User: The target is a DUF302 domain-containing protein from an unclassified Mesorhizobium.

Target sequence: MRDASDVSNGTAGVATWAGSHNGERAQVRTIVDTLATRKLPARWLSVSITEPVAVPGVFDMMMRPGSPTTFSNFDHLEHTLPKTAAFPDEAVLRTNRKGVVFPQEVIAAHAGIFAEGHAKELLITPKGVRIVWLLAQADRARYGVFRQAAFGDARLDPALIEKLLGAASSVRDAINQCERQAA

Starting nanobody, numbered sequentially along the chain: QVQLQESGGGLVQAGGSLRLSCAASGSIFSSSQVGWYRQAPGKEREFVAGINFRGNTYYADSVKGRFTISRDNAKNTVYLQMNSLKPEDTAVYYCAVDVFFIGDLFLPDEDDADYWGQGTQVTVSS

Advisor: Every structure and outcome here is predicted, not measured.

User: What does S30R+G103Y do to the nanobody?

Advisor: Ser30 in CDR1 has no steady contact, and Gly103 in CDR3 only grazes target Gln27, Arg29 and Arg130. The variant ranks better and becomes the running best. The pose shifts, with Arg30 forming a salt bridge to target Glu78 and Tyr103 lying against target Gln27 and Thr50. Either the charge pair or the added surface could explain the gain.

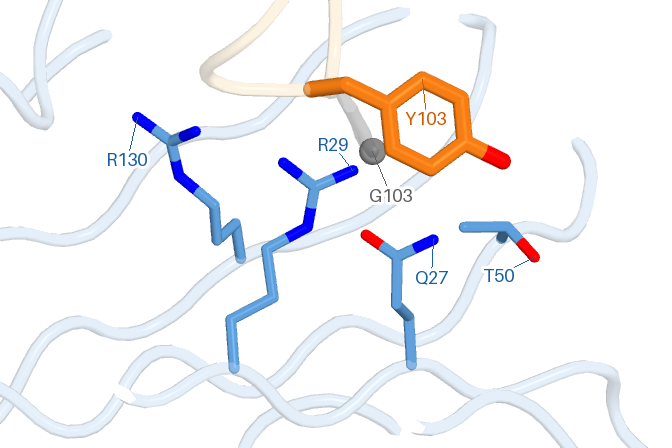
G103Y, with the old residue gray, the new orange, and target Gln27, Arg29, Thr50 and Arg130 blue. Each close-up shows one of several predicted models, with close polar atoms joined by dashes; the text counts only contacts that most of the models share.

User: And S27A+D104N+L105F?

Advisor: Ser27 brushes target Glu78 and Asn96, Asp104 pairs with target Arg29 and touches Phe71, and Leu105 skims that arginine. The ranking is about level, so the running best stays. Ala27 has no steady partner, Asn104 hydrogen-bonds to the target's Thr70 backbone, and Phe105 rests on target Arg29. These new contacts may simply offset the lost salt bridge.

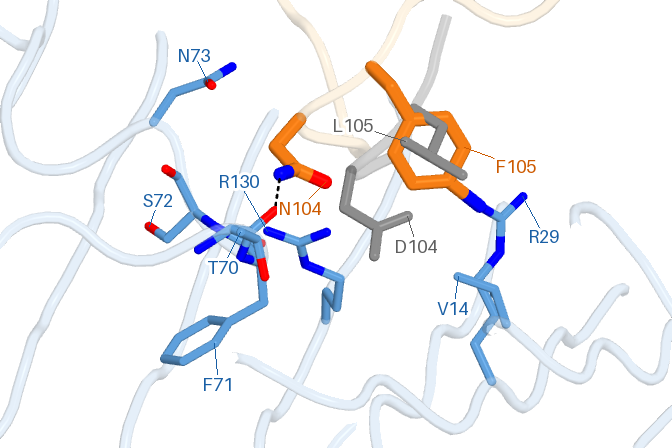
D104N+L105F near target Arg29, Thr70, Phe71 and Ser72.

User: What about F100P?

Advisor: Phe100 sits against target loop residues Gly57, Val58, Pro126 and Lys127, and its backbone hydrogen-bonds to target Thr125. The predicted effect is strongly negative. No reliable pose emerges, plausibly because proline lacks both the aromatic ring and a backbone NH.

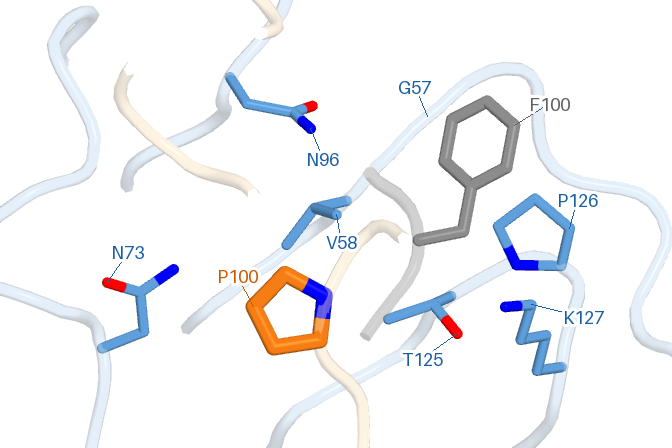
F100P laid onto the earlier pose, by target Val58, Thr125 and Pro126.

User: How does Y103Q+D114Y fare?

Advisor: Tyr103 contacts target Gln27 and Thr50, while Asp114 forms a salt bridge with target Lys127. This variant scores far below the running best and cannot be placed with confidence. Losing the ring, the charge pair or both could be responsible.

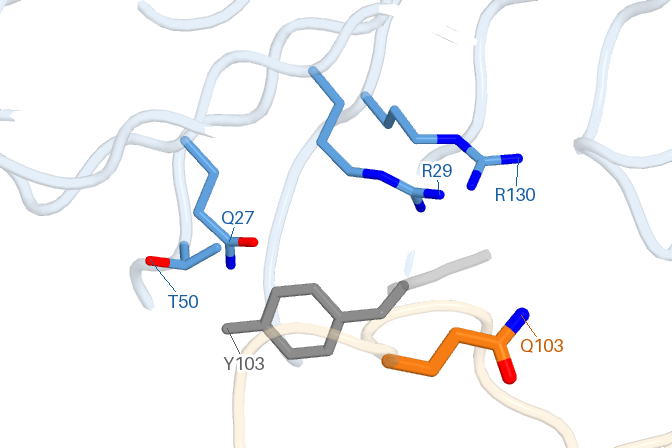
Y103Q beside target Gln27, Arg29 and Thr50.

User: What happens with I28S+F53T?

Advisor: Ile28 leans on target Asn96, and Phe53 in CDR2 on target Ser72, Asn73 and His76. The pair is predicted to improve binding and is carried forward. Ser28 makes only glancing contacts, while Thr53 stays against target Asn73 and His76 and hydrogen-bonds to the asparagine. A small polar residue may suit this polar helical patch, though neither substitution is isolated.

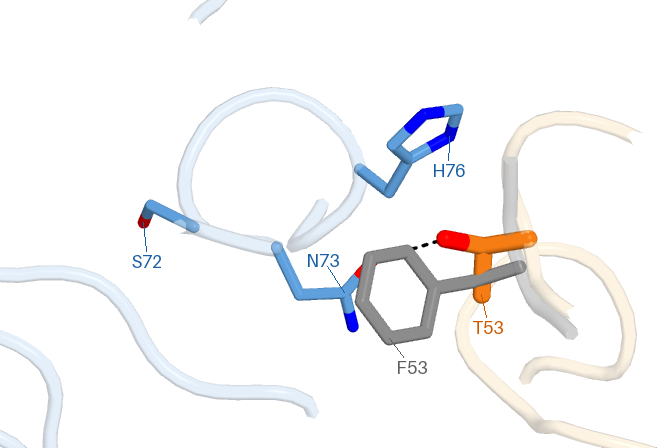
F53T with target Ser72, Asn73 and His76.

User: And F101E+D112W?

Advisor: Phe101 touches target Asn73, and Asp112 has a backbone hydrogen bond with target Lys127. The variant ranks far worse, with no dependable pose. Replacing a ring with a charge may cost packing, or the bulky tryptophan may distort CDR3.

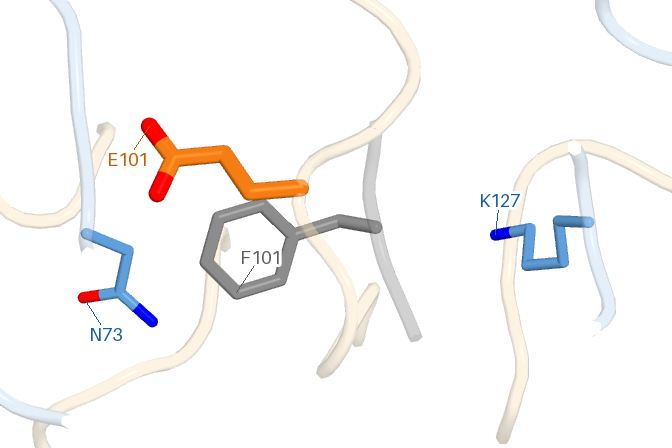
F101E with target Asn73 and Lys127.

User: What does R54I+Y58H+Y103G do?

Advisor: Arg54 hydrogen-bonds to the target's Thr69 backbone, and Tyr58 grazes target Asn9. Tyr103 lies on target Gln27, Arg29 and Thr50, hydrogen-bonding to the glutamine. The predicted effect is negative. The new residues make little or no contact, the pose shifts, and Thr53 trades its bond to target Asn73 for one to Arg29. Losing the Tyr103 ring is a plausible contributor.

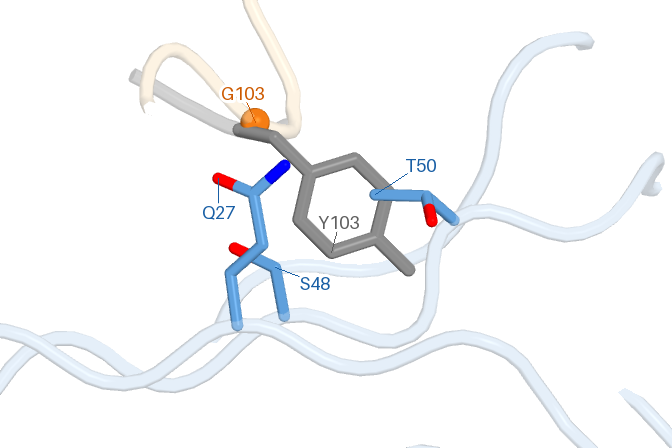
Y103G near target Gln27, Ser48 and Thr50, with the old binder laid onto the new pose.

User: What about F100Y?

Advisor: Phe100 still meets target Gly57, Val58, Pro126 and Lys127, with its backbone bond to Thr125. Tyrosine scores above it and joins the running best. Tyr100 keeps the same contacts; elsewhere, Tyr103 reaches target Arg130 and Asp104 loses its salt bridge to target Arg29. The contacts do not clearly explain the gain.

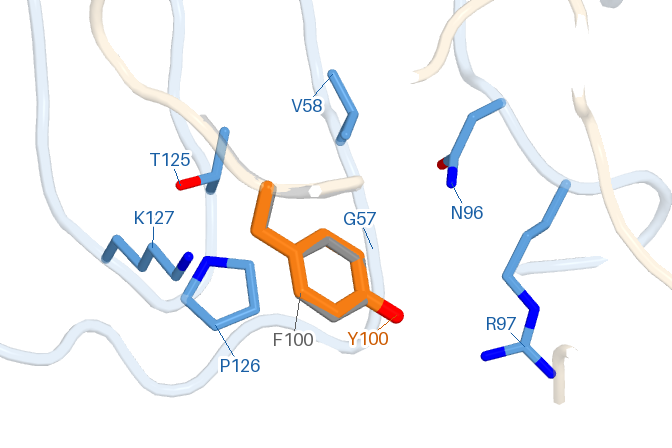
F100Y among target Gly57, Val58, Pro126 and Lys127.

User: And Y100S+L105F?

Advisor: Tyr100 spans those same target loops, and Leu105 lightly touches target Arg29. The variant is predicted to impair binding severely. Ser100 keeps the backbone bond to target Thr125 but packs only against Pro126, while Phe105 lies on target Arg29. Since L105F appears in an earlier neutral variant, the missing ring at 100 is the likelier cause.

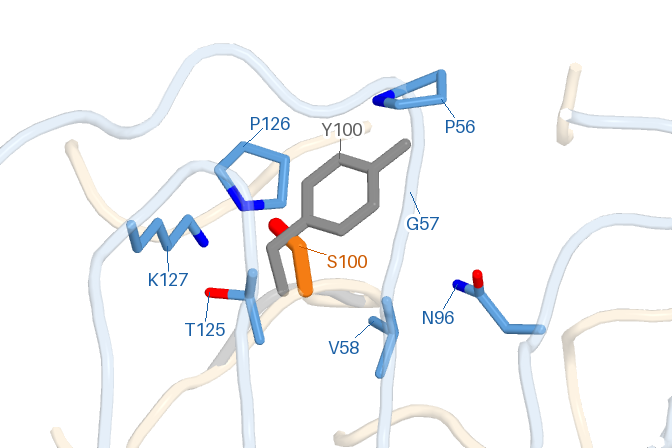
Y100S among target Val58, Thr125 and Pro126.

User: How does Y100M+D112E rank?

Advisor: Tyr100 packs across the target loops carrying Val58 and Lys127, and Asp112 has its backbone bond to that lysine. The variant ranks far worse and yields no trustworthy pose. Flexible methionine may be a poor substitute for a flat ring, or the longer acid may unsettle CDR3.

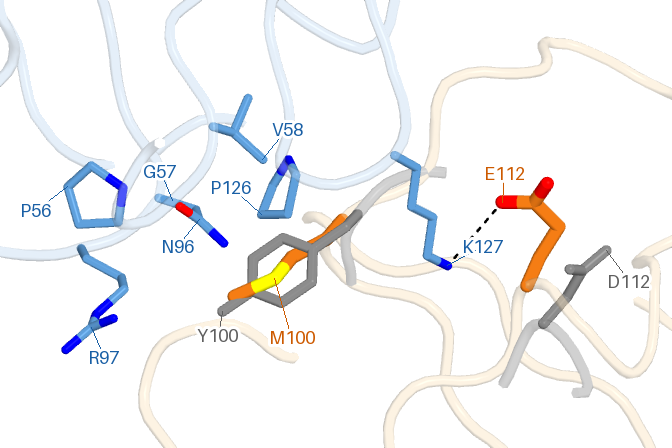
Y100M+D112E near target Val58, Pro126 and Lys127.

User: What happens with R54P+D98W+L107Y?

Advisor: Arg54 bonds to the target backbone at Thr69 and Ser72, Asp98 pairs with target Lys127, and Leu107 has no steady contact. This scores below the running best. Pro54 merely skims target His76, neither Trp98 nor Tyr107 finds a lasting partner, and Tyr100 loses its bond to target Thr125. The lost polar contacts probably outweigh a few gains elsewhere in CDR3.

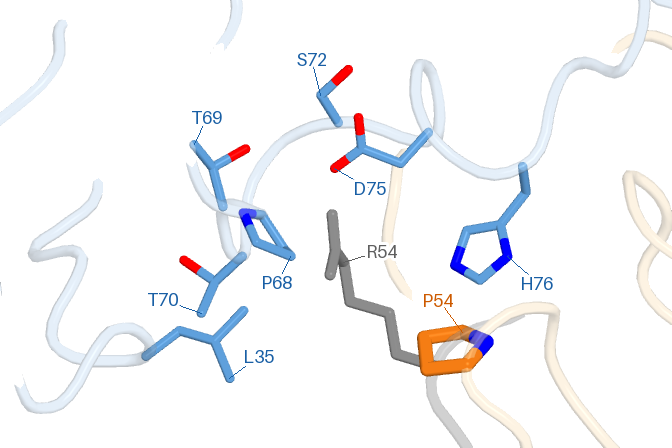
R54P near target Thr69, Ser72 and His76.

User: And R54N+D104N+L105E?

Advisor: Arg54 has those same bonds, while Asp104 and Leu105 only brush target Thr70 and Arg29, respectively. The predicted effect is positive, and all three are kept. Asn54 hydrogen-bonds to target His76, Asn104 grazes target Asn73, and Glu105 forms a salt bridge with target Arg29. Arg30 also regains its bridge to target Glu78. Better polar pairing may be the reason, but no single substitution can take the credit.

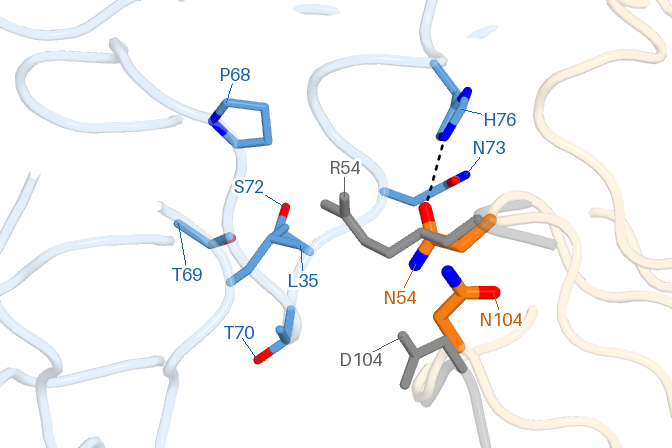
R54N+D104N near target Thr70, Asn73 and His76.

User: What about R30Y+Y103L+E105T?

Advisor: Arg30 pairs with target Glu78, and Glu105 with target Arg29. Tyr103 covers target strand residues Gln27, Arg29, Ser48 and Arg130, hydrogen-bonding to the serine. The variant scores far below the running best, and its placement is uncertain. Removing two salt bridges and a ring together is probably too costly.

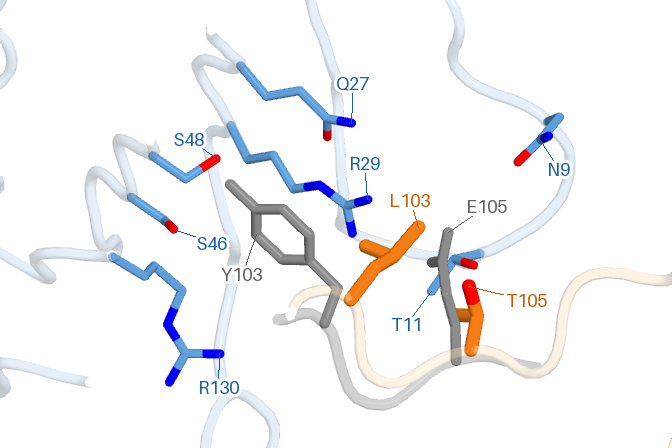
Y103L+E105T laid onto the earlier pose, by target Gln27, Arg29 and Ser48.

User: How does E105P+D114L fare?

Advisor: Glu105 and Asp114 form salt bridges with target Arg29 and Lys127, respectively. The predicted effect is sharply negative, with no reliable pose. Both charge pairs become impossible, and proline may also restrict the loop.

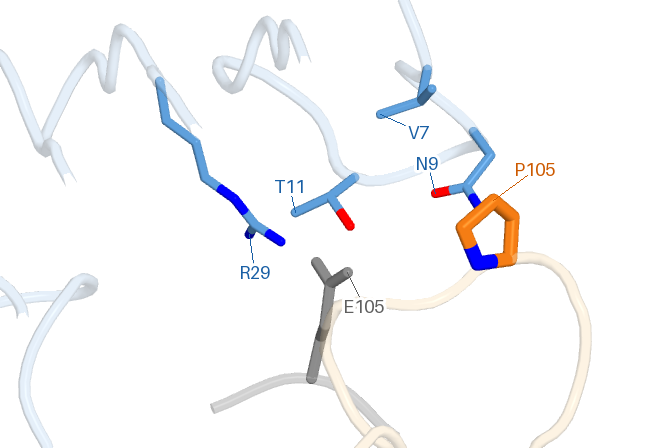
E105P laid onto the earlier pose, by target Asn9, Thr11 and Arg29.

User: And D114Y alone?

Advisor: Asp114 pairs with target Lys127. The substitution ranks far worse, leaving no credible pose. This suggests that the acid beside that lysine matters greatly, and its loss could by itself account for the Y103Q+D114Y result.

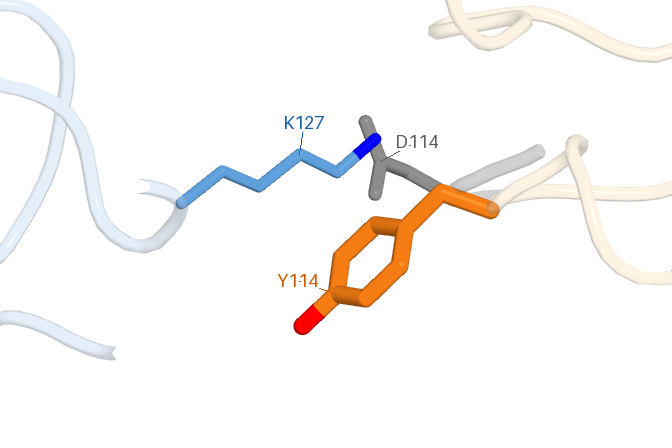
D114Y laid onto the earlier pose, beside target Lys127.

User: What does S28I+R30S do?

Advisor: Ser28 hydrogen-bonds to target Glu78, which Arg30 also holds through a salt bridge. Restoring the starting residues is predicted to impair binding greatly. Ile28 just reaches target His76, Ser30 has no steady contact, and in the shifted pose Thr53 and Asn54 lose their bonds to that histidine. CDR1's hold on target Glu78 may therefore help position CDR2.

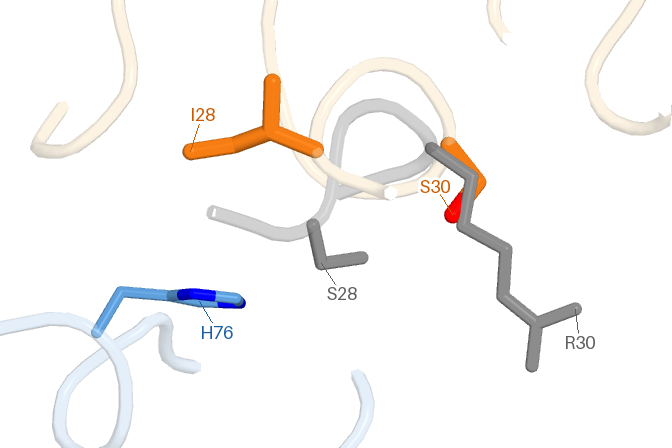
S28I+R30S near target His76, with the old binder laid onto the new pose.

User: What about E105N?

Advisor: Glu105 has its salt bridge to target Arg29. The ranking is essentially unchanged, and the running best keeps glutamate. Asn105 hydrogen-bonds to the same arginine, so a neutral polar partner seems sufficient.

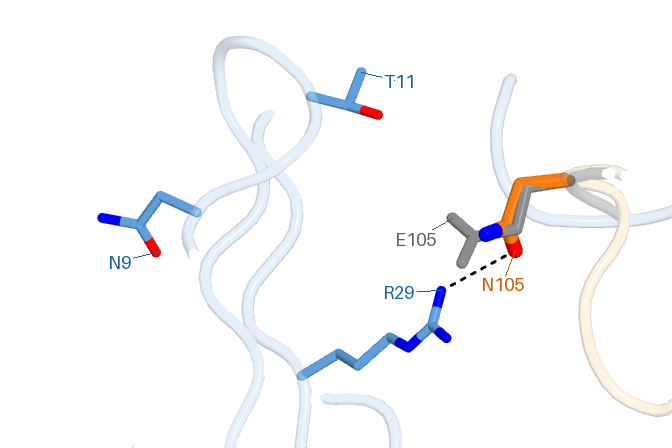
E105N with target Asn9, Thr11 and Arg29.

User: And Y103R?

Advisor: Tyr103 lies across target Gln27, Arg29, Ser48 and Arg130, with a hydrogen bond to the serine. The variant ranks worse. Arg103 retains only the contact with target Gln27, probably because it lacks the broad ring and brings positive charge near two target arginines.

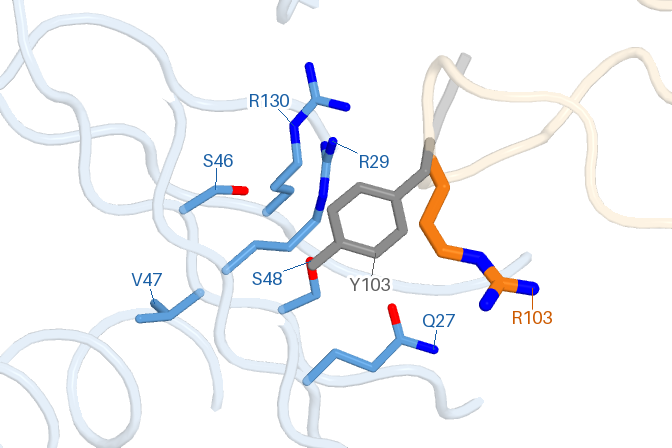
Y103R among target Gln27, Arg29, Ser48 and Arg130.

User: Which design is best overall, and what does this target want?

Advisor: The best carries I28S+S30R+F53T+R54N+F100Y+G103Y+D104N+L105E. It ranks far better than the start and has a confidently predicted interface.

Its sequence: QVQLQESGGGLVQAGGSLRLSCAASGSSFRSSQVGWYRQAPGKEREFVAGINTNGNTYYADSVKGRFTISRDNAKNTVYLQMNSLKPEDTAVYYCAVDVYFIYNEFLPDEDDADYWGQGTQVTVSS

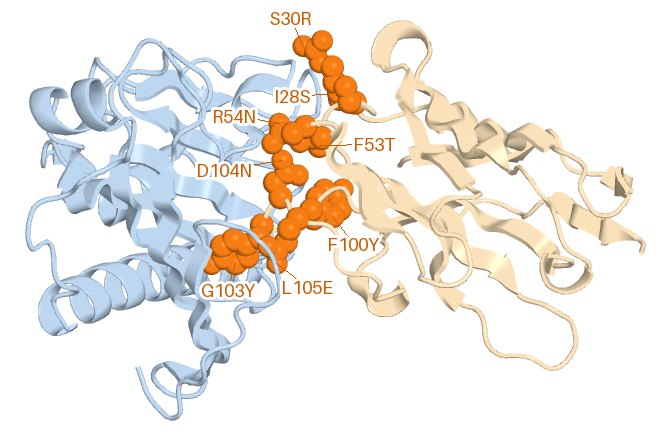
The whole final complex, with the target pale blue, the binder pale orange and the changed side chains as orange spheres.

The predictions favor a CDR3 with two aromatic anchors: position 100, preferably tyrosine, against the target's Val58 and Pro126 loops, and Tyr103 across the target's strands. Between them, binder Phe101 and Ile102 add packing. They also favor acids around target Lys127, most clearly Asp114, with Asp98 supplying another salt bridge and Asp112 a backbone bond.

Around this core, the favored design offers Ser28 and Arg30 to target Glu78, and small polar Thr53 and Asn54 to the target's helix at Asn73 and His76, though that evidence comes from combined substitutions. At binder position 105, either glutamate or asparagine suits target Arg29. The predictions argue against non-aromatic residues at 100, especially proline, against arginine at 103, and against giving up Asp114 or the CDR1 contacts with target Glu78.